Nanobody variants against a bacterial four helix bundle protein

A glutamine sits at the end of a helix, just where the chain turns into a loop. Its amide can both give and accept hydrogen bonds, and its short carbon stem offers a surface to lean on. It belongs to our target, a four helix bundle protein from bacteria, and our binder is a nanobody of 124 residues.

Target sequence: MVHSHEDLEVWKRAMDLVDSIYGITNQLPDSERFGLVSQMQRASVSVPANIAEGCGRESTKDLLRHLAIAQGSLSELRTLILITQRRNYVKKEVTTENLKLSETVARLLSGFRRSLRKKLSEG

Starting nanobody: EVQVVESGGGLVQPGGSLRLSCAASGFTLSFSVYAIAWYRQAPGNQHERVAIINGNDNTQYRDSVKGRFTISRDNAKNTGYLQMNSLKSEDTAVYYCATWGGLRRLKSAGRFYWGQGTQVTVSS

Modelled complex:
Amino acid sequence: MVHSHEDLEVWKRAMDLVDSIYGITNQLPDSERFGLVSQMQRASVSVPANIAEGCGRESTKDLLRHLAIAQGSLSELRTLILITQRRNYVKKEVTTENLKLSETVARLLSGFRRSLRKKLSEG
Amino acid sequence: EVQVVESGGGLVQPGGSLRLSCAASGFTLSFSVYAIAWYRQAPGNQHERVAIINGNDNTQYRDSVKGRFTISRDNAKNTGYLQMNSLKSEDTAVYYCATWGGLRRLKSAGRFYWGQGTQVTVSS
């Protein structure tokens, strides 16, 4: 079954996460421009980009492969958010809300992947 | 919904001073959590960030305004300020106050909360 990725809750929440991460990176010191800023922005964009790329493929197996990449990028991003918190670069409430949003995206990714795997096993 | 209103702009001679204010309301979290930034846009140019102060009171300034502009905030009044000293003709622009808490999920287009702007004109 082919879906427009723009209708998917996981894609919408991943786009929200990108916006939120850019809000964090905009607050980081200039010394992090080529460090945390670059890494966080890249990882955050990778999540919805891989969802979209997978949804543009014809096979469920290719979609699952891209969703696995998206999950990996999300895990990287969560670690980077925790690093910004440990560095005390932004108010803890900000990183807590971002971690909650990233958890929502992770839950939606897992559910989507599970549903797709079930469809493959049912033939 | 977060809203901001800028004020304090005007016409001033080179070398003069102005103090801009950013009155904010509608927060779901304490104002102290939100970052406040000032942007400016001259005709034909893109918006550029002038200064930012975040919830930890970390500040950053555009190089062209360092030493002349000071950003500050009064969390009890939900207000941010930009003190602009030693103004130059190049500082002429519409100044916008923006605020965000690092979570902009209802603004998937990447927009910050900001107001209509306040005009600053530096002319002899």
């Amino acid at each position: 079954m082919v879906h427009s990725h723009e209708d998917l809750e996981v894609w919408k929440r991943a786009m929200d996460l990108v916006d939120s991460i850019y809000g964090i990176t905009n607050q980081l010191p200039d010394s992090e421009r080529f460090g945390l800023v670059s890494q966080m922005q890249r990882a955050s964009v990778s999540v919805p980009a891989n969802i979209a790329e997978g949804c543009g493929r014809e096979s469920t197996k290719d979609l699952l492969r891209h969703l696995a990449i998206a999950q990996g990028s999300l895990s990287e991003l969560r670690t980077l958010i925790l690093i910004t918190q440990r560095r005390n670069y932004v108010k803890k409430e900000v990183t807590t809300e971002n971690l909650k949003l990233s958890e929502t995206v992770a839950r939606l990714l897992s559910g989507f992947r599970r549903s797709l795997r079930k469809k493959l096993s049912e033939g | 919904e977060v809203q901001v209103v800028e004020s304090g702009g005007g016409l001033v001679q080179p070398g003069g001073s102005l103090r801009l204010s950013c009155a904010a309301s509608g927060f779901t979290l304490s104002f102290s959590v939100y970052a406040i930034a000032w942007y400016r846009q001259a005709p034909g140019n893109q918006h550029e960030r002038v200064a930012i102060i975040n919830g930890n009171d970390n500040t950053q300034y555009r190089d062209s305004v360092k030493g002349r502009f000071t950003i500050s905030r009064d969390n009890a009044k939900n207000t941010g300020y930009l003190q602009m000293n030693s103004l130059k003709s190049e500082d002429t622009a519409v100044y916008y106050c923006a605020t965000w808490g690092g979570l902009r999920r209802l603004k998937s287009a990447g927009r910050f909360y900001w107001g209509q702007g306040t005009q600053v004109t530096v002319s002899s």

That glutamine is the target's Q27, with both chains numbered sequentially rather than by antibody convention. Every structure and effect here is computed by a predictive model, and none is measured. Each variant makes one swap in the running best, initially the starting nanobody, which the model cannot place on the target with confidence.

Does G102Q, in the binder's CDR3 loop, improve binding, or is it a liability?

Result: It's a predicted liability, so glycine stays. Glutamine adds a polar side chain and restricts the backbone, but neither design has a trustworthy pose, so contacts cannot tell us whether either change matters.

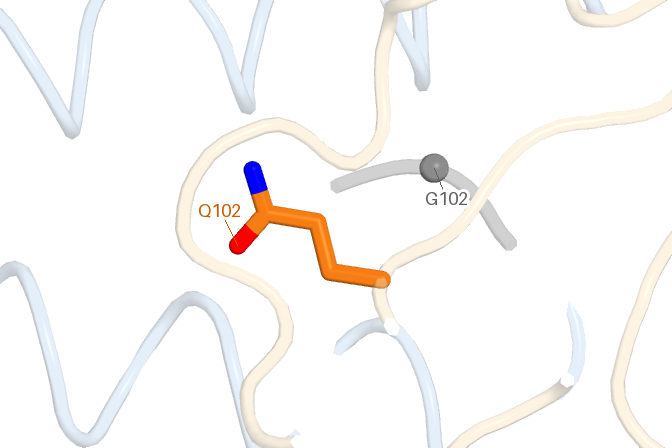
G102Q is shown with the old binder laid onto the new pose, the old side chain gray and the new one orange; target residues, blue in these close-ups, are too distant to appear. Each close-up shows one of several predicted models, with close polar atoms joined by dashes; the description keeps to bonds found in a majority of the models.

Does the N56D variant, changed in CDR2, retain, exceed, or fall short of the binding of the running best?

Result: It falls short in the prediction, and asparagine stays. Aspartate has nearly the same shape but carries a negative charge and loses a hydrogen bond donor. With both placements uncertain, the cause remains open.

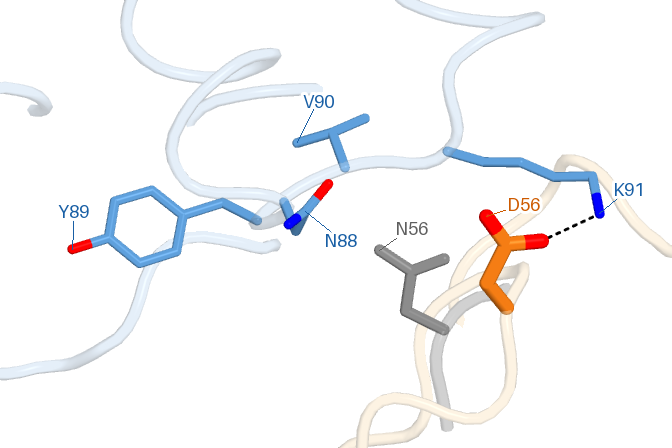
N56D is shown beside target residues N88, Y89, V90 and K91.

Does G102Y, back in CDR3, damage binding to the target?

Result: It doesn't; predicted binding is about the same, and the swap is not kept. There is still no reliable pose to inspect. Notice, though, that tyrosine is larger than glutamine, so bulk alone seems a poor explanation for G102Q.

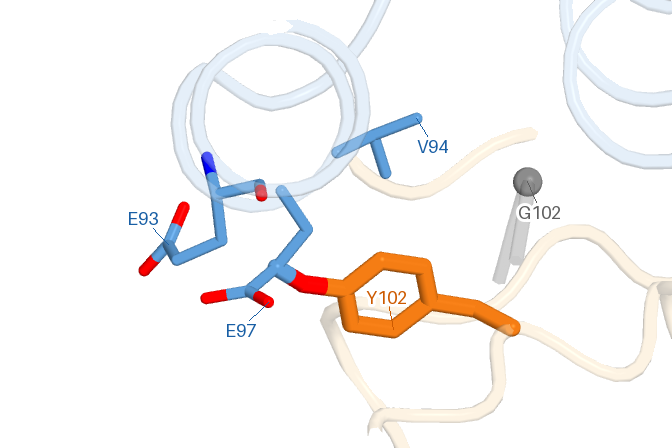
G102Y is shown with target residues E93, V94 and E97, the old binder laid onto the new pose.

Is N56S, in CDR2, an improvement or a liability?

Result: It's a liability in the model and is set aside. Again, neither design docks convincingly. Since serine and aspartate both trail asparagine, we might infer that the amide is useful here.

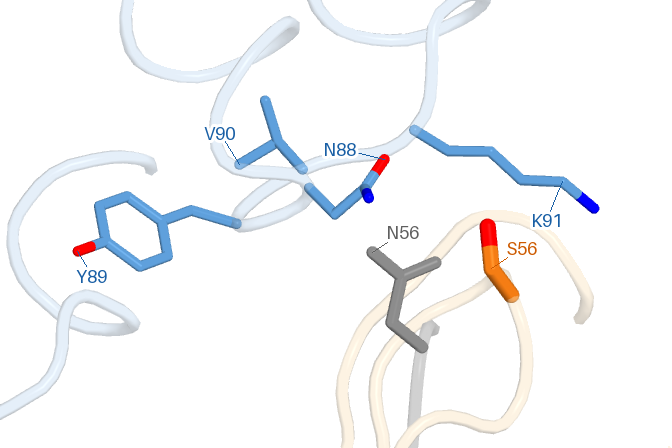
N56S is shown beside target residues N88, Y89, V90 and K91.

With R104Y in CDR3, does binding match, exceed, or fall short of the running best?

Result: Predicted binding exceeds it by a wide margin, and this variant becomes the running best. The nanobody now takes a definite position, with its Y104 lying against the target's D16 and L101. A flat aromatic ring plausibly covers this partly hydrophobic patch of helix better than a flexible, charged arginine, although we have no dependable arginine contacts for comparison.

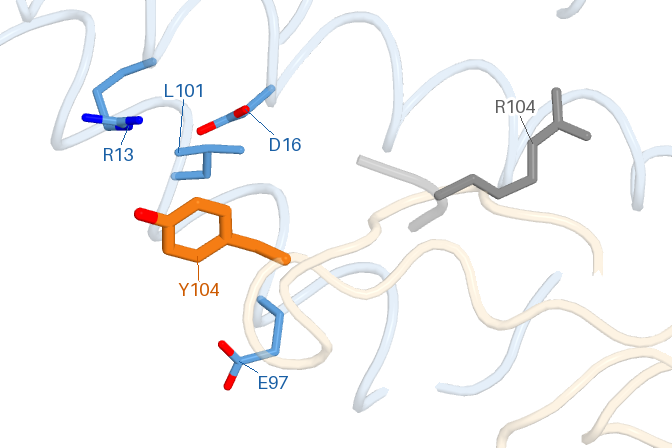
R104Y is shown with target residues R13, D16, E97 and L101, the old binder laid onto the new pose.

Does A35F, in CDR1, damage binding?

Result: It does; modelled binding suffers, and alanine stays. Both side chains rest on the target's Q27, so look at the neighbours. The binder's W100 loses its hydrogen bond to the backbone of target G23 and its packing against target N26 and Q27. Meanwhile, binder R105 comes close to target K100, another positive charge. The ring probably takes up too much room and displaces CDR3.

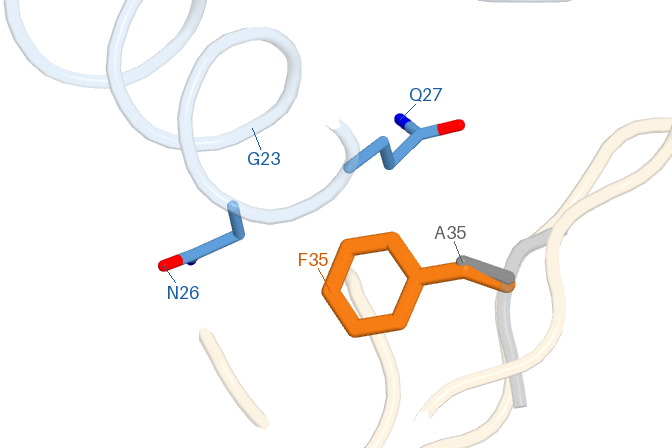
A35F is shown with target residues G23, N26 and Q27.

Does I52L, in CDR2, help binding or hinder it?

Result: It is predicted to hinder it, so we keep isoleucine. Isoleucine only grazes the target's N26 and Q27, whereas leucine settles against Q27. However, binder N54 and N56 lose their packing on target Q27 and V90, respectively, and binder N58 loses a hydrogen bond to the backbone of target Y89. Moving one branch of a side chain seems enough to unsettle the loop.

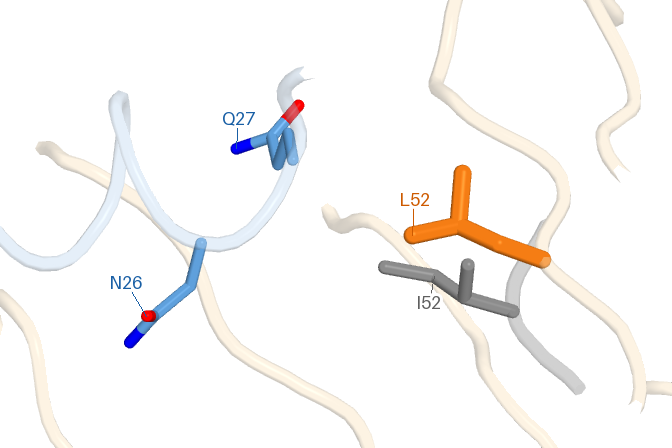
I52L is shown beside target residues N26 and Q27.

Does the Q60G variant, also in CDR2, retain, exceed, or fall short of the running best's binding?

Result: It falls short in the model and is dropped. The binder's Q60 hydrogen bonds to the target backbone at Q27, L28 and D30 and leans on target P29. Glycine keeps no lasting contact, which suggests that this position needs a side chain able to reach the target's loop.

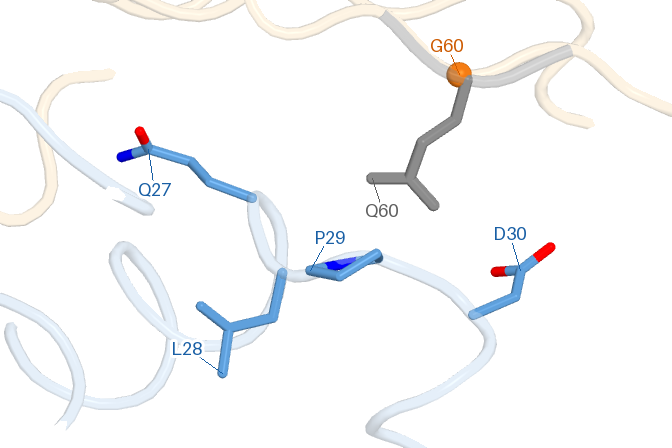
Q60G is shown with target residues Q27, L28, P29 and D30.

Does G101D, in CDR3, harm binding to the target?

Result: It does; predicted binding suffers badly, and glycine stays. Glycine lightly brushes the target's Q27 and V94, and aspartate is just as marginal against target G23 and Q27. Those contacts don't explain so large a drop. Perhaps the loop needs glycine's backbone freedom, or has no place for a charge here.

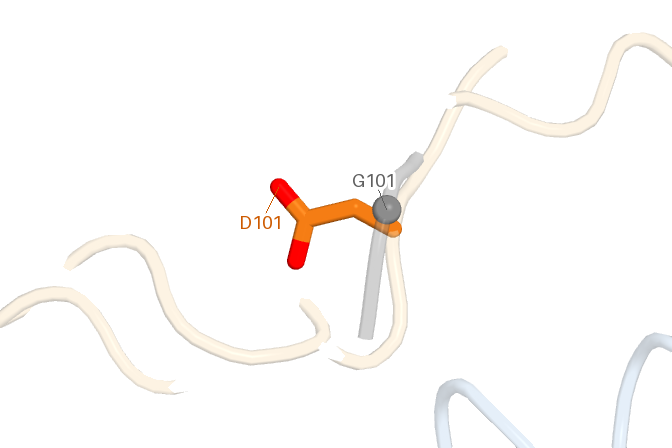
G101D is shown in close-up, with no target residue near enough to be drawn.

Does V33D, in CDR1, improve binding, or is it a liability?

Result: It's a severe liability in the prediction, so valine remains. Valine nestles against the target's K91 and E93, while the aspartate variant has no dependable pose. You might expect a salt bridge to the lysine, but the glutamate is nearby too. Repulsion and the loss of nonpolar packing are both plausible costs.

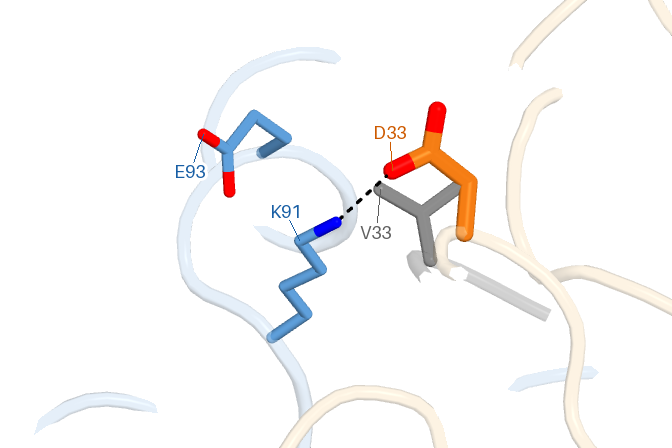
V33D is shown beside target residues K91 and E93.

Next door in CDR1, does S32Y leave binding level with the running best, above it, or below it?

Result: Computed binding is far below it, and the swap is discarded. Serine makes only glancing contact with the target's K91, yet with tyrosine the model can no longer place the nanobody reliably. A light contact need not mean there is room for a ring.

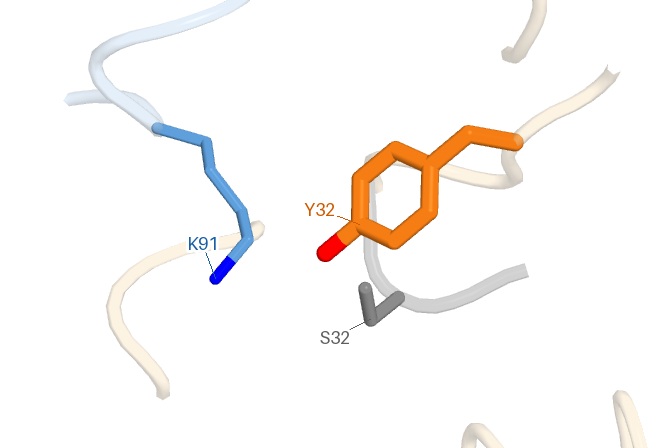
S32Y is shown with target residue K91, the variant laid onto the earlier design's pose.

Does S32H, at the same position, damage binding?

Result: It does; predicted binding drops sharply, and serine stays. The faint contact with target K91 again gives way to an uncertain pose. Two chemically different rings fare alike, so small size is probably what suits this spot.

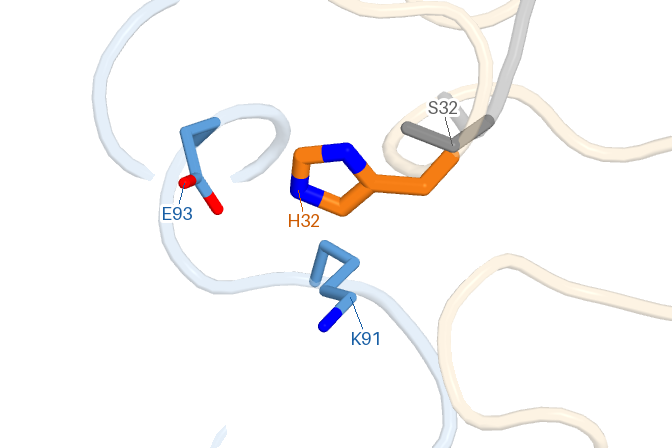
S32H is shown beside target residues K91 and E93.

Is G55A, in CDR2, a gain for binding or a liability?

Result: It's a large predicted liability, and we keep glycine. Glycine hardly meets the target's K91, but one added methyl group leaves the whole pose in doubt. That slight contact explains little. Glycine can adopt backbone angles that strain other residues, and this turn may depend on them.

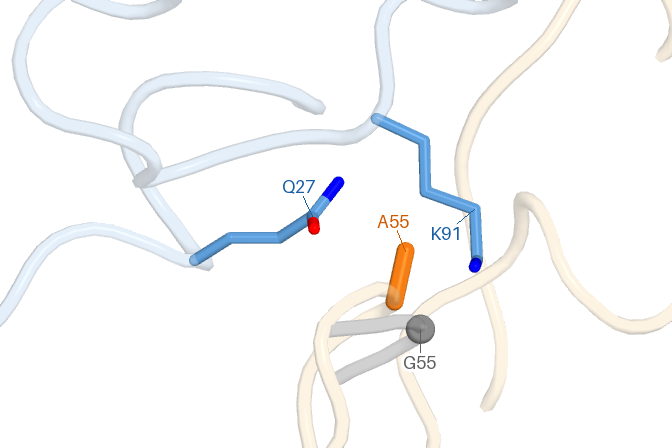
G55A is shown with target residues Q27 and K91.

Does the F112M variant, changed in CDR3, retain, exceed, or fall short of the binding of the running best?

Result: It exceeds it in the prediction, so F112M joins R104Y in the running best. Phenylalanine presses on the target's N26, whereas methionine only skims it, and the binder's framework residue R49 gains a hydrogen bond to that same asparagine. The slimmer, more flexible side chain may give a polar partner access to a polar residue.

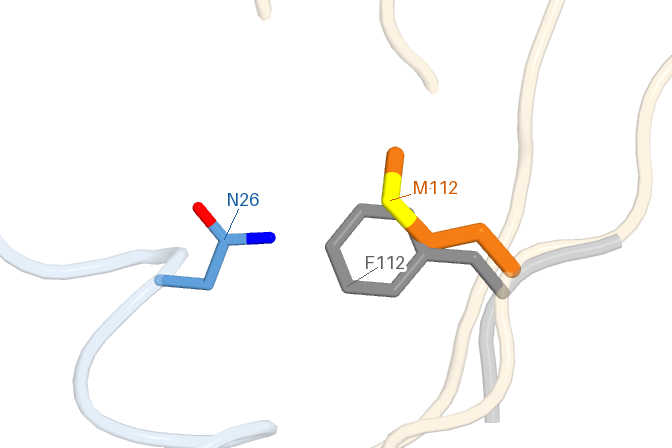
F112M is shown beside target residue N26.

Does Q60Y, in CDR2, damage binding to the target?

Result: It doesn't; modelled binding improves, and the swap is carried forward. Tyrosine gives up glutamine's hydrogen bonds to the backbone of target L28 and D30 but still lies against target P29. Aromatic rings pair well with proline, and together with Q60G this suggests that covering the proline matters more than those bonds.

The surroundings shift too. Binder R49 trades its hydrogen bond with target N26 for one to the backbone of target L28, binder N54 bonds to the backbone of target Q27, and binder L103 meets target E93. Hydrogen bonds from binder N56 to target N88 and from binder N58 to the backbone of target Y89 disappear, so the gain may reflect the whole rearrangement.

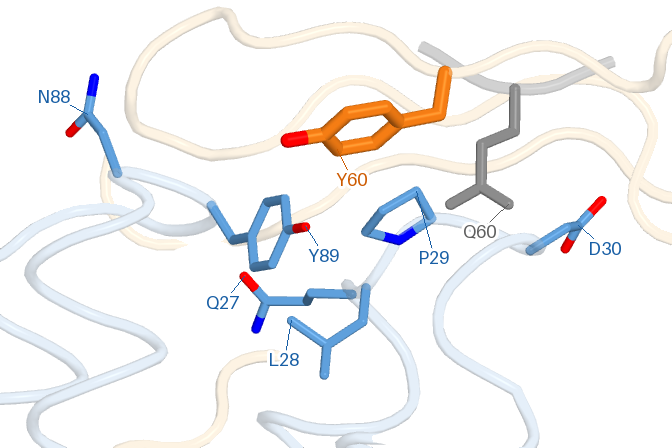
Q60Y is shown with target residues Q27, L28, P29, D30, N88 and Y89.

Does N58L, in the same loop, improve binding, or is it a liability?

Result: It's a predicted liability, and asparagine stays. The binder's N58 hydrogen bonds to the backbone of target N88, while leucine merely rests against that residue. Binder N54 leaves target Q27 to bond with the backbone of target N88, and binder N56 loses its packing on target V90. Binder Y60 gains contact with target Y89, apparently too little to repay the disturbed polar network.

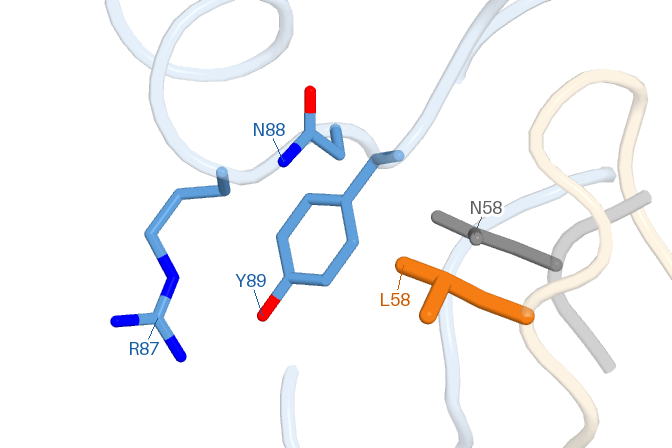
N58L is shown beside target residues R87, N88 and Y89.

With G102E in CDR3, does binding match, exceed, or fall short of the running best?

Result: It falls far short in the model, so glycine remains. The backbone of binder G102 hydrogen bonds to the target's S20 and N98. Glutamate bonds to target Q27 instead, while binder N54 and the backbone of binder G101 lose their own hydrogen bonds to that residue. A long polar side chain may compete with the existing network. That would also fit glutamine hurting and tyrosine being neutral, though those swaps were made in a design with no settled pose.

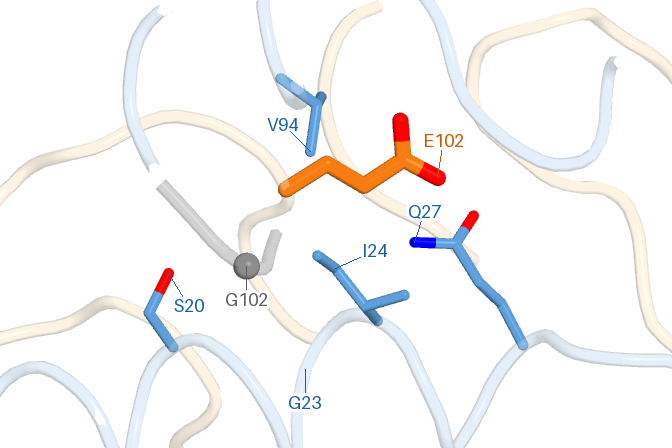
G102E is shown with target residues S20, G23, I24, Q27 and V94.

The best design of the series carries R104Y, F112M and Q60Y. Its predicted binding is far better than that of the start, and its interface is modelled with confidence.

Final nanobody: EVQVVESGGGLVQPGGSLRLSCAASGFTLSFSVYAIAWYRQAPGNQHERVAIINGNDNTYYRDSVKGRFTISRDNAKNTGYLQMNSLKSEDTAVYYCATWGGLYRLKSAGRMYWGQGTQVTVSS

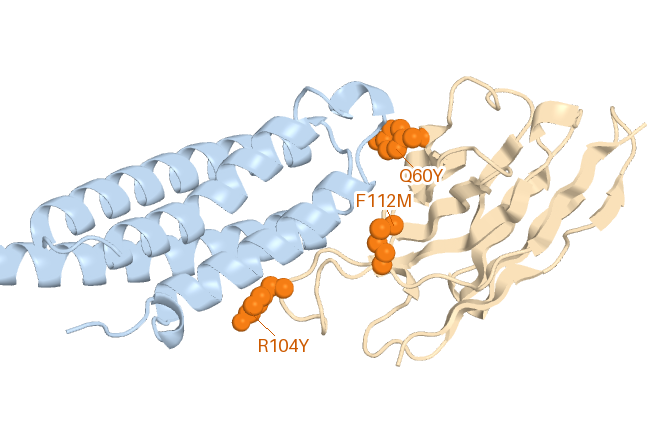
The whole final complex is shown with the target pale blue, the binder pale orange, and the side chains changed by R104Y, F112M and Q60Y as orange spheres.

So what does this target want from a binder? Along its helices, the predictions favor an aromatic ring at binder position 104, where tyrosine covers target D16 and L101 and hydrogen bonds to target R13. They favor glycine at binder positions 101 and 102, whose backbones bond to target Q27, S20 and N98. Around these, binder W100 lies over target G23, N26 and Q27, binder L103 meets target E93, V94 and E97, and binder R105 forms salt bridges with those glutamates, although no swap tests these three positions.

At the target's loops, the predictions favor tyrosine at binder position 60 against target P29, and asparagines at binder positions 56 and 58 to bond with the backbone around target N88. Methionine is preferred to phenylalanine at binder position 112, perhaps because it makes way for binder R49, which ends up in a salt bridge with target D30. Facing target K91, the binder does best with a small S32, a nonpolar V33 and a flexible G55; facing target Q27, with A35 and I52.

What the predictions disfavor in the binder is a ring at 32 or 35, an acid at 33, 56, 101 or 102, leucine at 52 or 58, even a methyl group at 55, and the loss of the side chain at 60.